The binder covered a largely helical surface on an ArsR family transcriptional regulator from Bacillota, where aromatic and aliphatic side chains lay among polar and charged ones. The starting design was a three-helix minibinder of 63 residues. All structures and changes in binding described here were computed, and none was measured.

Target sequence: MKEEMFLQCWEIVSRIKLWFLSKCPFEEMSRGDYMMLNLLTQSANDGKMMTVTMMSDILKVSKAAISQSIKALKKKNLVKSISDTTDKRKSYIVLTDEGRKAYENQRKVIIKNLQECFRDVDEADLKMFCDKLTKVAEQIS

Starting binder: SVENLTVAEMAYKAFFAPEDEVEEENKFAFLILQLLSTFYILLGGGNKKLDKLIKKLYKKIFG

Folding the sequences together gives this model.
Amino acid sequence: MKEEMFLQCWEIVSRIKLWFLSKCPFEEMSRGDYMMLNLLTQSANDGKMMTVTMMSDILKVSKAAISQSIKALKKKNLVKSISDTTDKRKSYIVLTDEGRKAYENQRKVIIKNLQECFRDVDEADLKMFCDKLTKVAEQIS
Amino acid sequence: SVENLTVAEMAYKAFFAPEDEVEEENKFAFLILQLLSTFYILLGGGNKKLDKLIKKLYKKIFG
């Protein structure tokens, strides 16, 4: 692959990440809260419960900051703690029904805004880009 | 270890991973993994094909 094409792809990926980190709109929760709820949702789907320590490591946020966010989310009834049956000092964070709904609502907002970012992109060009990217990902994986 | 990570854990670890920890031969694979991981975080997982690609790329680069 030509050097200039690689650098251009790297810039595009970096701009998408920057958009998520700085400009993506968050209505009912902070970006950090969304990432926490996303991680809890996806991990539950994979059958794995999260502790504060695990979330701190994965999200690269201090345990104190995670604990503060969890406390606020509990006040909103979006998450709850479940004690380990064998070690009561160890607790897991899980979503409530309200937490799952709040996550899904914010996710819909993100999708809508992402679709608007691509509004002026020719649909055929976007399809070709997605198809070629998928082929490359399959070949190099 | 890498084989004990879920796709969610891999996506977040990849999203936050610094480029300078990735060997030169894997930099292009890391670029693709970064893109897939960013969309995983934005849109959520559950697409079997994309989740499988994240897993394979993560293991290639960090496994």

Each round made substitutions in the baseline, the best binder up to that point. The first changed tyrosine 40 to lysine in helix 2, and the predicted interaction kept the strength of the baseline. Tyrosine had packed against the target's Gln42. Lysine did too and added hydrogen bonds, but the binder's Gly45 lost its own bond to that glutamine. The trade may have been even, and Tyr40 stayed.

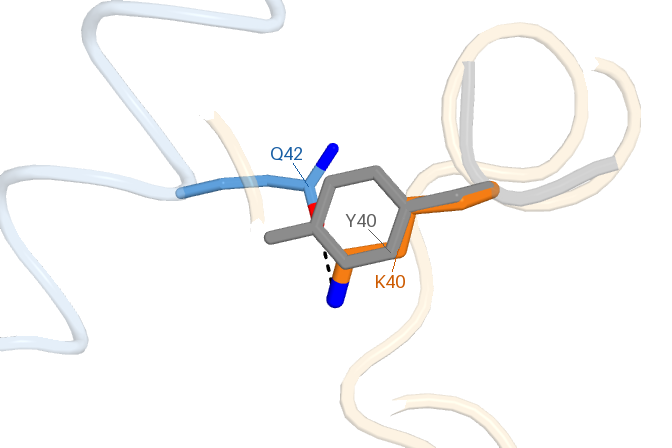
Tyrosine 40 to lysine beside the target's Gln42, with the old side chain gray, the new one orange and target residues blue. Dashes in these pictures mark polar contacts in a single prediction; the text counts only contacts that most of the models share.

Round 2 combined lysine 13 to glutamine in helix 1 with lysine 49 to phenylalanine in helix 3. The variant was predicted to associate about as readily as the baseline. Gln13 gave up a salt bridge to the target's Asp57, while Phe49 lay against the target's Thr134 and Glu138 without the former salt bridge to Glu138. New packing might have offset the lost charges, but the two effects could not be separated. Neither was kept.

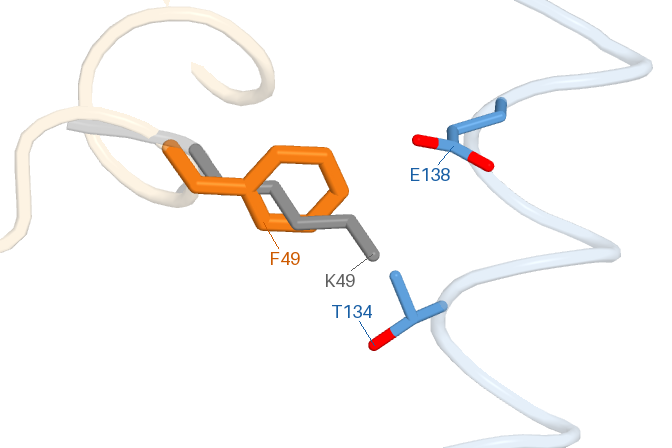
Lysine 49 to phenylalanine, with the target's Thr134 and Glu138.

In round 3, phenylalanine 28 to glutamate in helix 2, together with glycine 45 to tyrosine in a loop, lowered predicted affinity. Phe28 had covered the target's Met1, Phe6, Val136 and Ile140. Glutamate hydrogen-bonded to the Met1 backbone but no longer reached Val136 or Ile140. Tyr45 only grazed the target's Gln42, losing glycine's backbone bond. Either a charge in a greasy patch or a bulkier loop could have been responsible, and both were dropped.

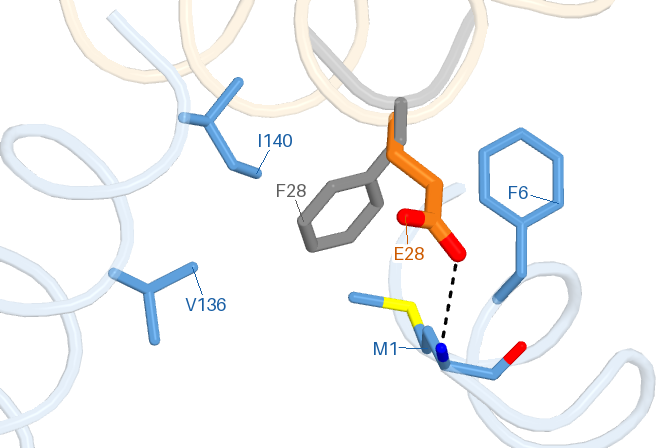
Phenylalanine 28 to glutamate, with the target's Met1, Phe6, Val136 and Ile140.

Round 4 changed phenylalanine 15 to arginine in helix 1, and the modelled interaction lost strength. Phe15 had rested on the target's Lys17, Phe20 and Leu21, with a backbone hydrogen bond to Lys17. Arginine retained only Leu21. A flexible, charged chain was probably a poor replacement for a flat nonpolar ring, so phenylalanine remained.

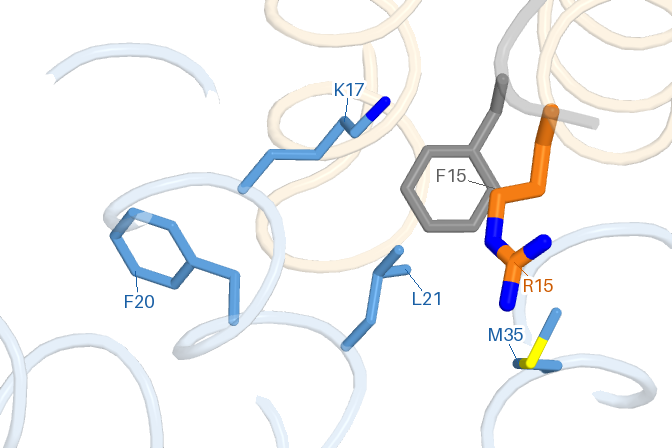
Phenylalanine 15 to arginine, with the target's Lys17, Phe20, Leu21 and Met35.

Round 5 paired methionine 10 to phenylalanine in helix 1 with leucine 42 to isoleucine in helix 2, giving a variant expected to bind about as readily as the baseline. Neither residue at position 10 touched the target consistently. Ile42 preserved leucine's packing on the target's Phe20 and its backbone bond to Tyr34, but lost Ile110. The pair was set aside.

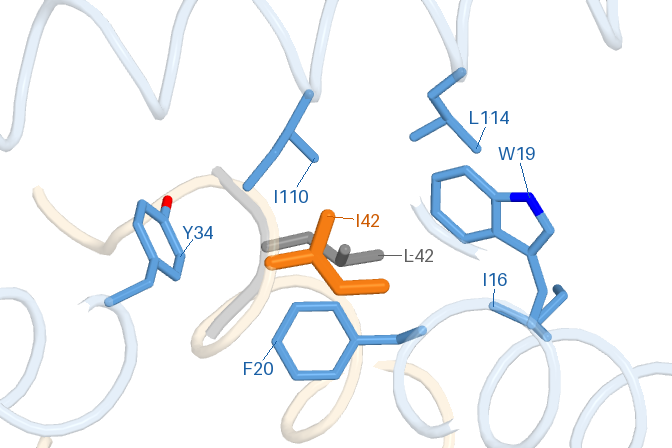
Leucine 42 to isoleucine, with nearby target residues including Phe20, Tyr34 and Ile110.

In round 6, asparagine 4 to aspartate in the opening loop and leucine 31 to methionine in helix 2 left predicted affinity at baseline. Position 4 bonded to the target's Lys48 through a backbone hydrogen bond, which survived the change of side chain. Met31 still met the target's Phe6, Cys9 and Trp10, though not Val13. Neither substitution went forward.

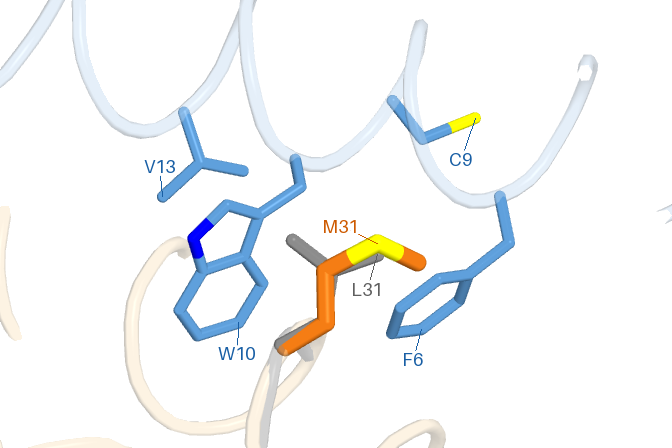
Leucine 31 to methionine, with the target's Phe6, Cys9, Trp10 and Val13.

Round 7 changed tyrosine 12 to phenylalanine in helix 1 and leucine 35 to valine in helix 2. The predicted interaction gained strength. Phe12 kept the ring's packing against the target's Met35, Asn38, Leu39, Ile58 and Leu59, while shedding hydrogen bonds to Asn38 and the Met35 backbone. The shorter Val35 merely brushed the target's Val13 and Leu133, where leucine had packed. Elsewhere, the binder's Ala8 gained a backbone bond to the target's Asp46, and its Glu9 reached the target's Met50. The binder may have settled differently, though this round could credit neither substitution alone. Both entered the baseline.

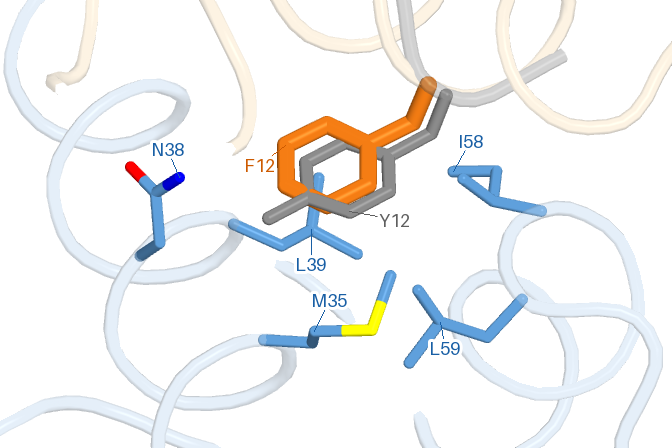
Tyrosine 12 to phenylalanine, with the target's Met35, Asn38, Leu39, Ile58 and Leu59.

Round 8 tried lysine 13 to glutamine by itself, and the variant was predicted to associate less readily. Lysine had paired with the target's Asp57 and leaned on Ile58, whereas neutral glutamine kept only a faint touch on Ile58. The salt bridge therefore seemed useful here. In round 2, the accompanying substitution or the different baseline may have masked its loss. Lys13 was retained.

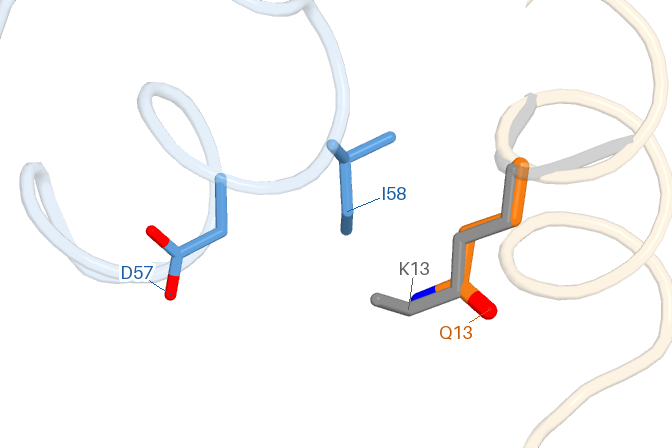
Lysine 13 to glutamine, with the target's Asp57 and Ile58.

In round 9, phenylalanine 15 to serine sharply lowered predicted affinity. Serine preserved the backbone bond to the target's Lys17 but was too small to pack against it, and the binder's Ile41 lost the target's Phe20. Taken with the arginine result, this suggested that the ring's nonpolar bulk mattered more than the hydrogen bond. Serine was discarded.

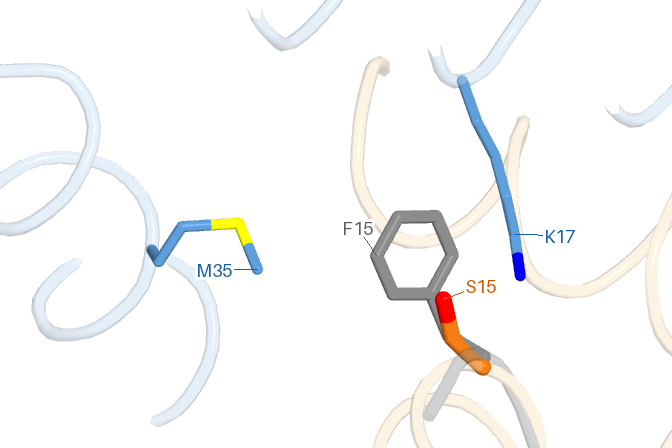
Phenylalanine 15 to serine, with the target's Lys17 and Met35.

Round 10 combined alanine 8 to asparagine with lysine 13 to tyrosine, both in helix 1, and the modelled interaction lost a great deal of strength. Ala8 had sat against the target's Gln42 and bonded to Asp46, while Lys13 had engaged its Asp57 and Ile58. The variant could not be placed reliably on the target, so its contacts offered no explanation. Crowding at position 8 and the missing charge at 13 were both possible causes. The baseline stood.

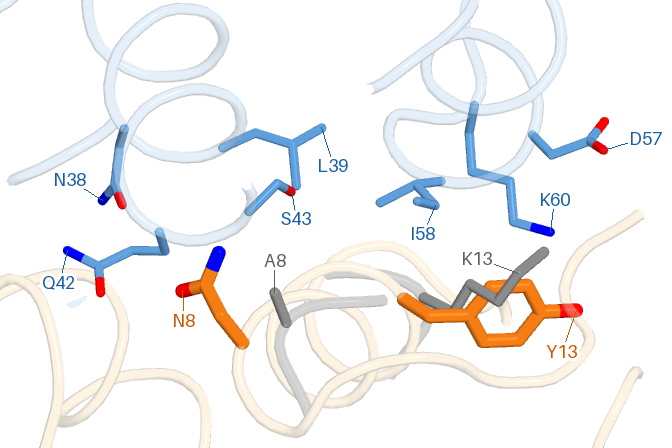
Alanine 8 to asparagine and lysine 13 to tyrosine, with target residues including Gln42, Asp57 and Ile58.

Round 11 changed leucine 42 to methionine, yielding a variant predicted to associate more readily. In this baseline, leucine packed only on the target's Phe20. Methionine also reached Ile16, Trp19 and Leu114, and kept the backbone bond to Tyr34. Its longer, unbranched chain probably entered a hydrophobic recess that leucine and isoleucine filled less well. Met42 was carried forward.

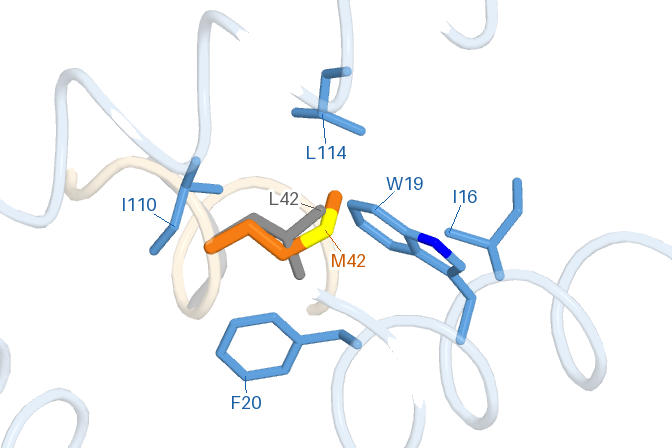
Leucine 42 to methionine, with the target's Ile16, Trp19, Phe20, Ile110 and Leu114.

In round 12, isoleucine 41 to leucine in helix 2 raised predicted affinity. Leucine kept a backbone bond to the target's Asn38 but gave up packing on its Phe20 and Met35, and the binder's Met42 lost the target's Ile16. These contacts did not explain the gain, although leucine generally suits a helix better than β-branched isoleucine. Leu41 joined the baseline.

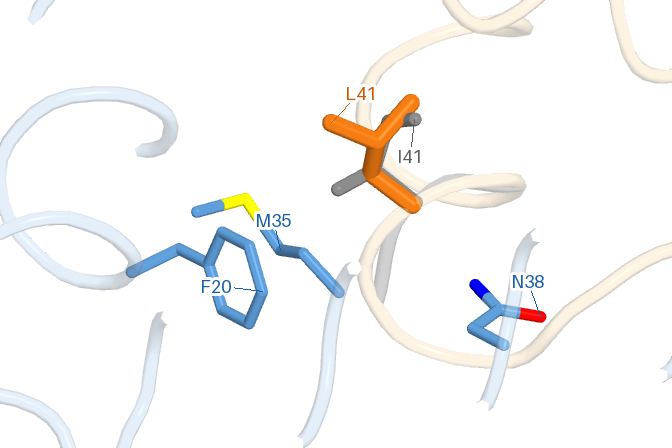
Isoleucine 41 to leucine, with the target's Phe20, Met35 and Asn38.

Round 13 paired leucine 31 to methionine with leucine 50 to isoleucine in helix 3, and the predicted interaction held its strength. Met31 again lost the target's Val13, which the binder's Val35 now picked up. Position 50 had no lasting contact with the target before or after. Both leucines stayed.

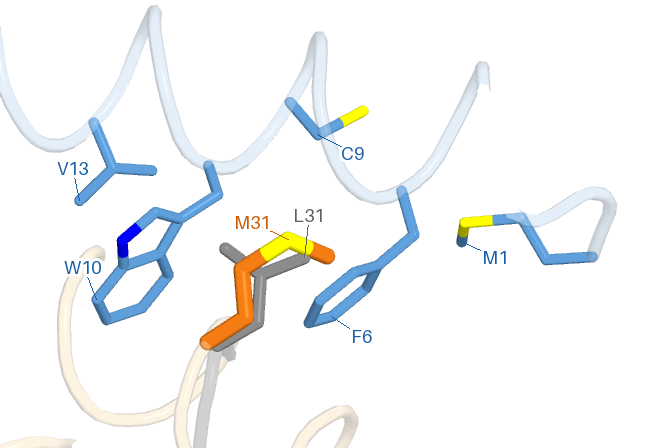
Leucine 31 to methionine, with the target's Met1, Phe6, Cys9, Trp10 and Val13.

Round 14 tested leucine 31 to methionine alone, and the variant was expected to bind about as readily as the baseline. It held the target's Phe6, Cys9 and Trp10 and released Val13. This patch apparently accepted either hydrophobic chain, and Leu31 remained.

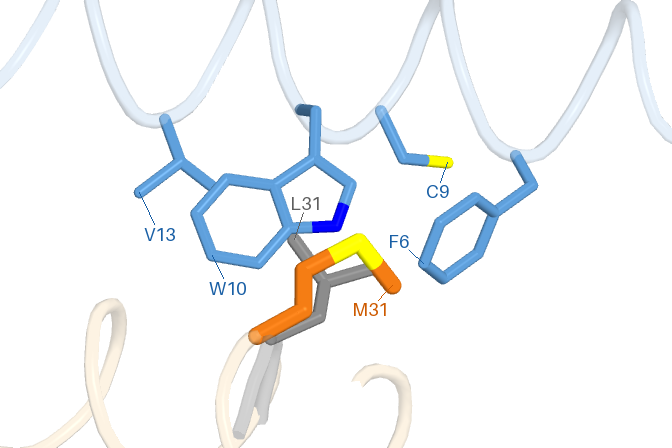
Leucine 31 to methionine beside the target's Phe6, Cys9, Trp10 and Val13.

In round 15, glutamate 9 to aspartate in helix 1 greatly lowered predicted affinity. Aspartate kept the salt bridge to the target's Lys48 and the packing on Ile58, but fell short of Met50. Backbone bonds from the binder's Asn4 to the target's Lys48, and from its Ala8 to the target's Asp46, also disappeared. Holding the salt bridge with a chain one carbon shorter may have pulled this region out of alignment. Glu9 was kept.

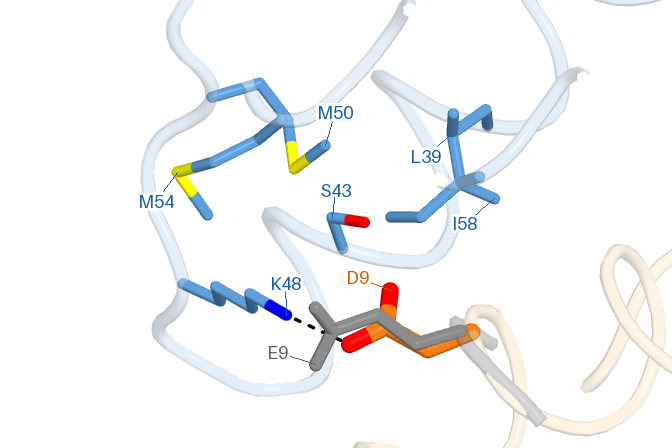
Glutamate 9 to aspartate, with target residues including Lys48, Met50 and Ile58.

Round 16 changed phenylalanine 12 to tyrosine, and the modelled interaction weakened. The hydroxyl-bearing residue made hydrogen bonds to the target's Asn38 and the backbones of Met35 and Leu39, but no longer packed on Asn38. Those bonds may not have repaid the cost of stripping water from a hydroxyl in a mostly nonpolar pocket. Phe12 stayed, and this isolated reversal supported its share in the gain of round 7.

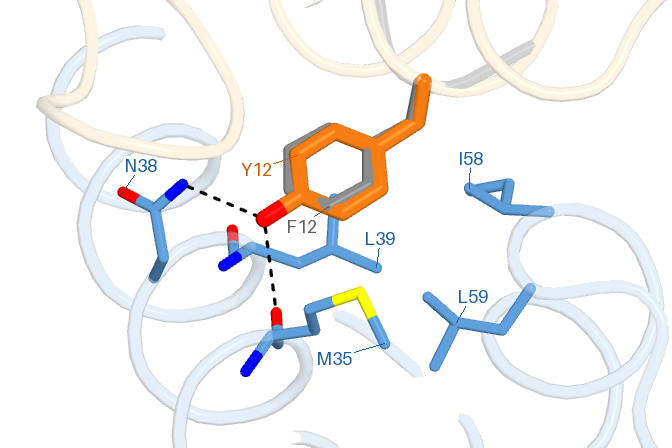
Phenylalanine 12 to tyrosine, with the target's Met35, Asn38, Leu39, Ile58 and Leu59.

The best design overall was the one from round 12, carrying tyrosine 12 to phenylalanine, leucine 35 to valine, isoleucine 41 to leucine and leucine 42 to methionine. Its interface was modelled with confidence, and it was predicted to bind far better than the starting design.

Final binder: SVENLTVAEMAFKAFFAPEDEVEEENKFAFLILQVLSTFYLMLGGGNKKLDKLIKKLYKKIFG

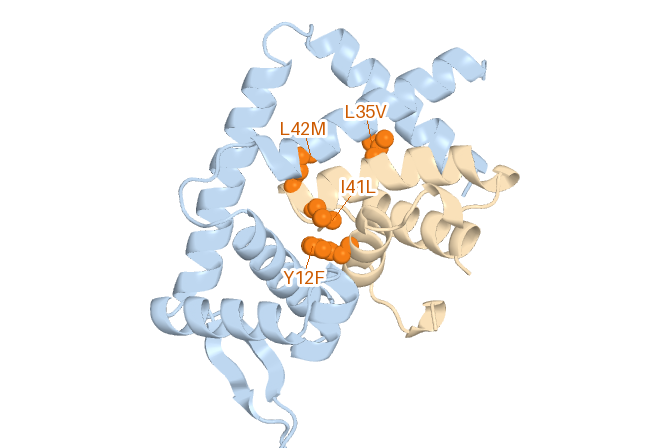
The whole final complex, with the target pale blue, the binder pale orange and side chains that differ from the start as orange spheres.

For this target, the predictions favored well-fitted hydrophobic side chains flanked by charges of suitable reach. On helix 1, that meant phenylalanine at 12 among the target's Met35, Leu39, Ile58 and Leu59, and another at 15 against its Lys17 and Leu21. It also meant glutamate at 9 for the target's Lys48 and lysine at 13 for its Asp57. On helix 2, they favored methionine at 42, reaching the target's Trp19, Phe20 and Leu114, and leucine at 41, while position 31 accepted leucine or methionine. Val35 was never tested alone, and the case for keeping Ala8, Phe28 and Gly45 rested on paired substitutions. The predictions argued against adding a hydroxyl at 12, placing a small polar or positively charged residue at 15, shortening the acid at 9 and removing the charge at 13.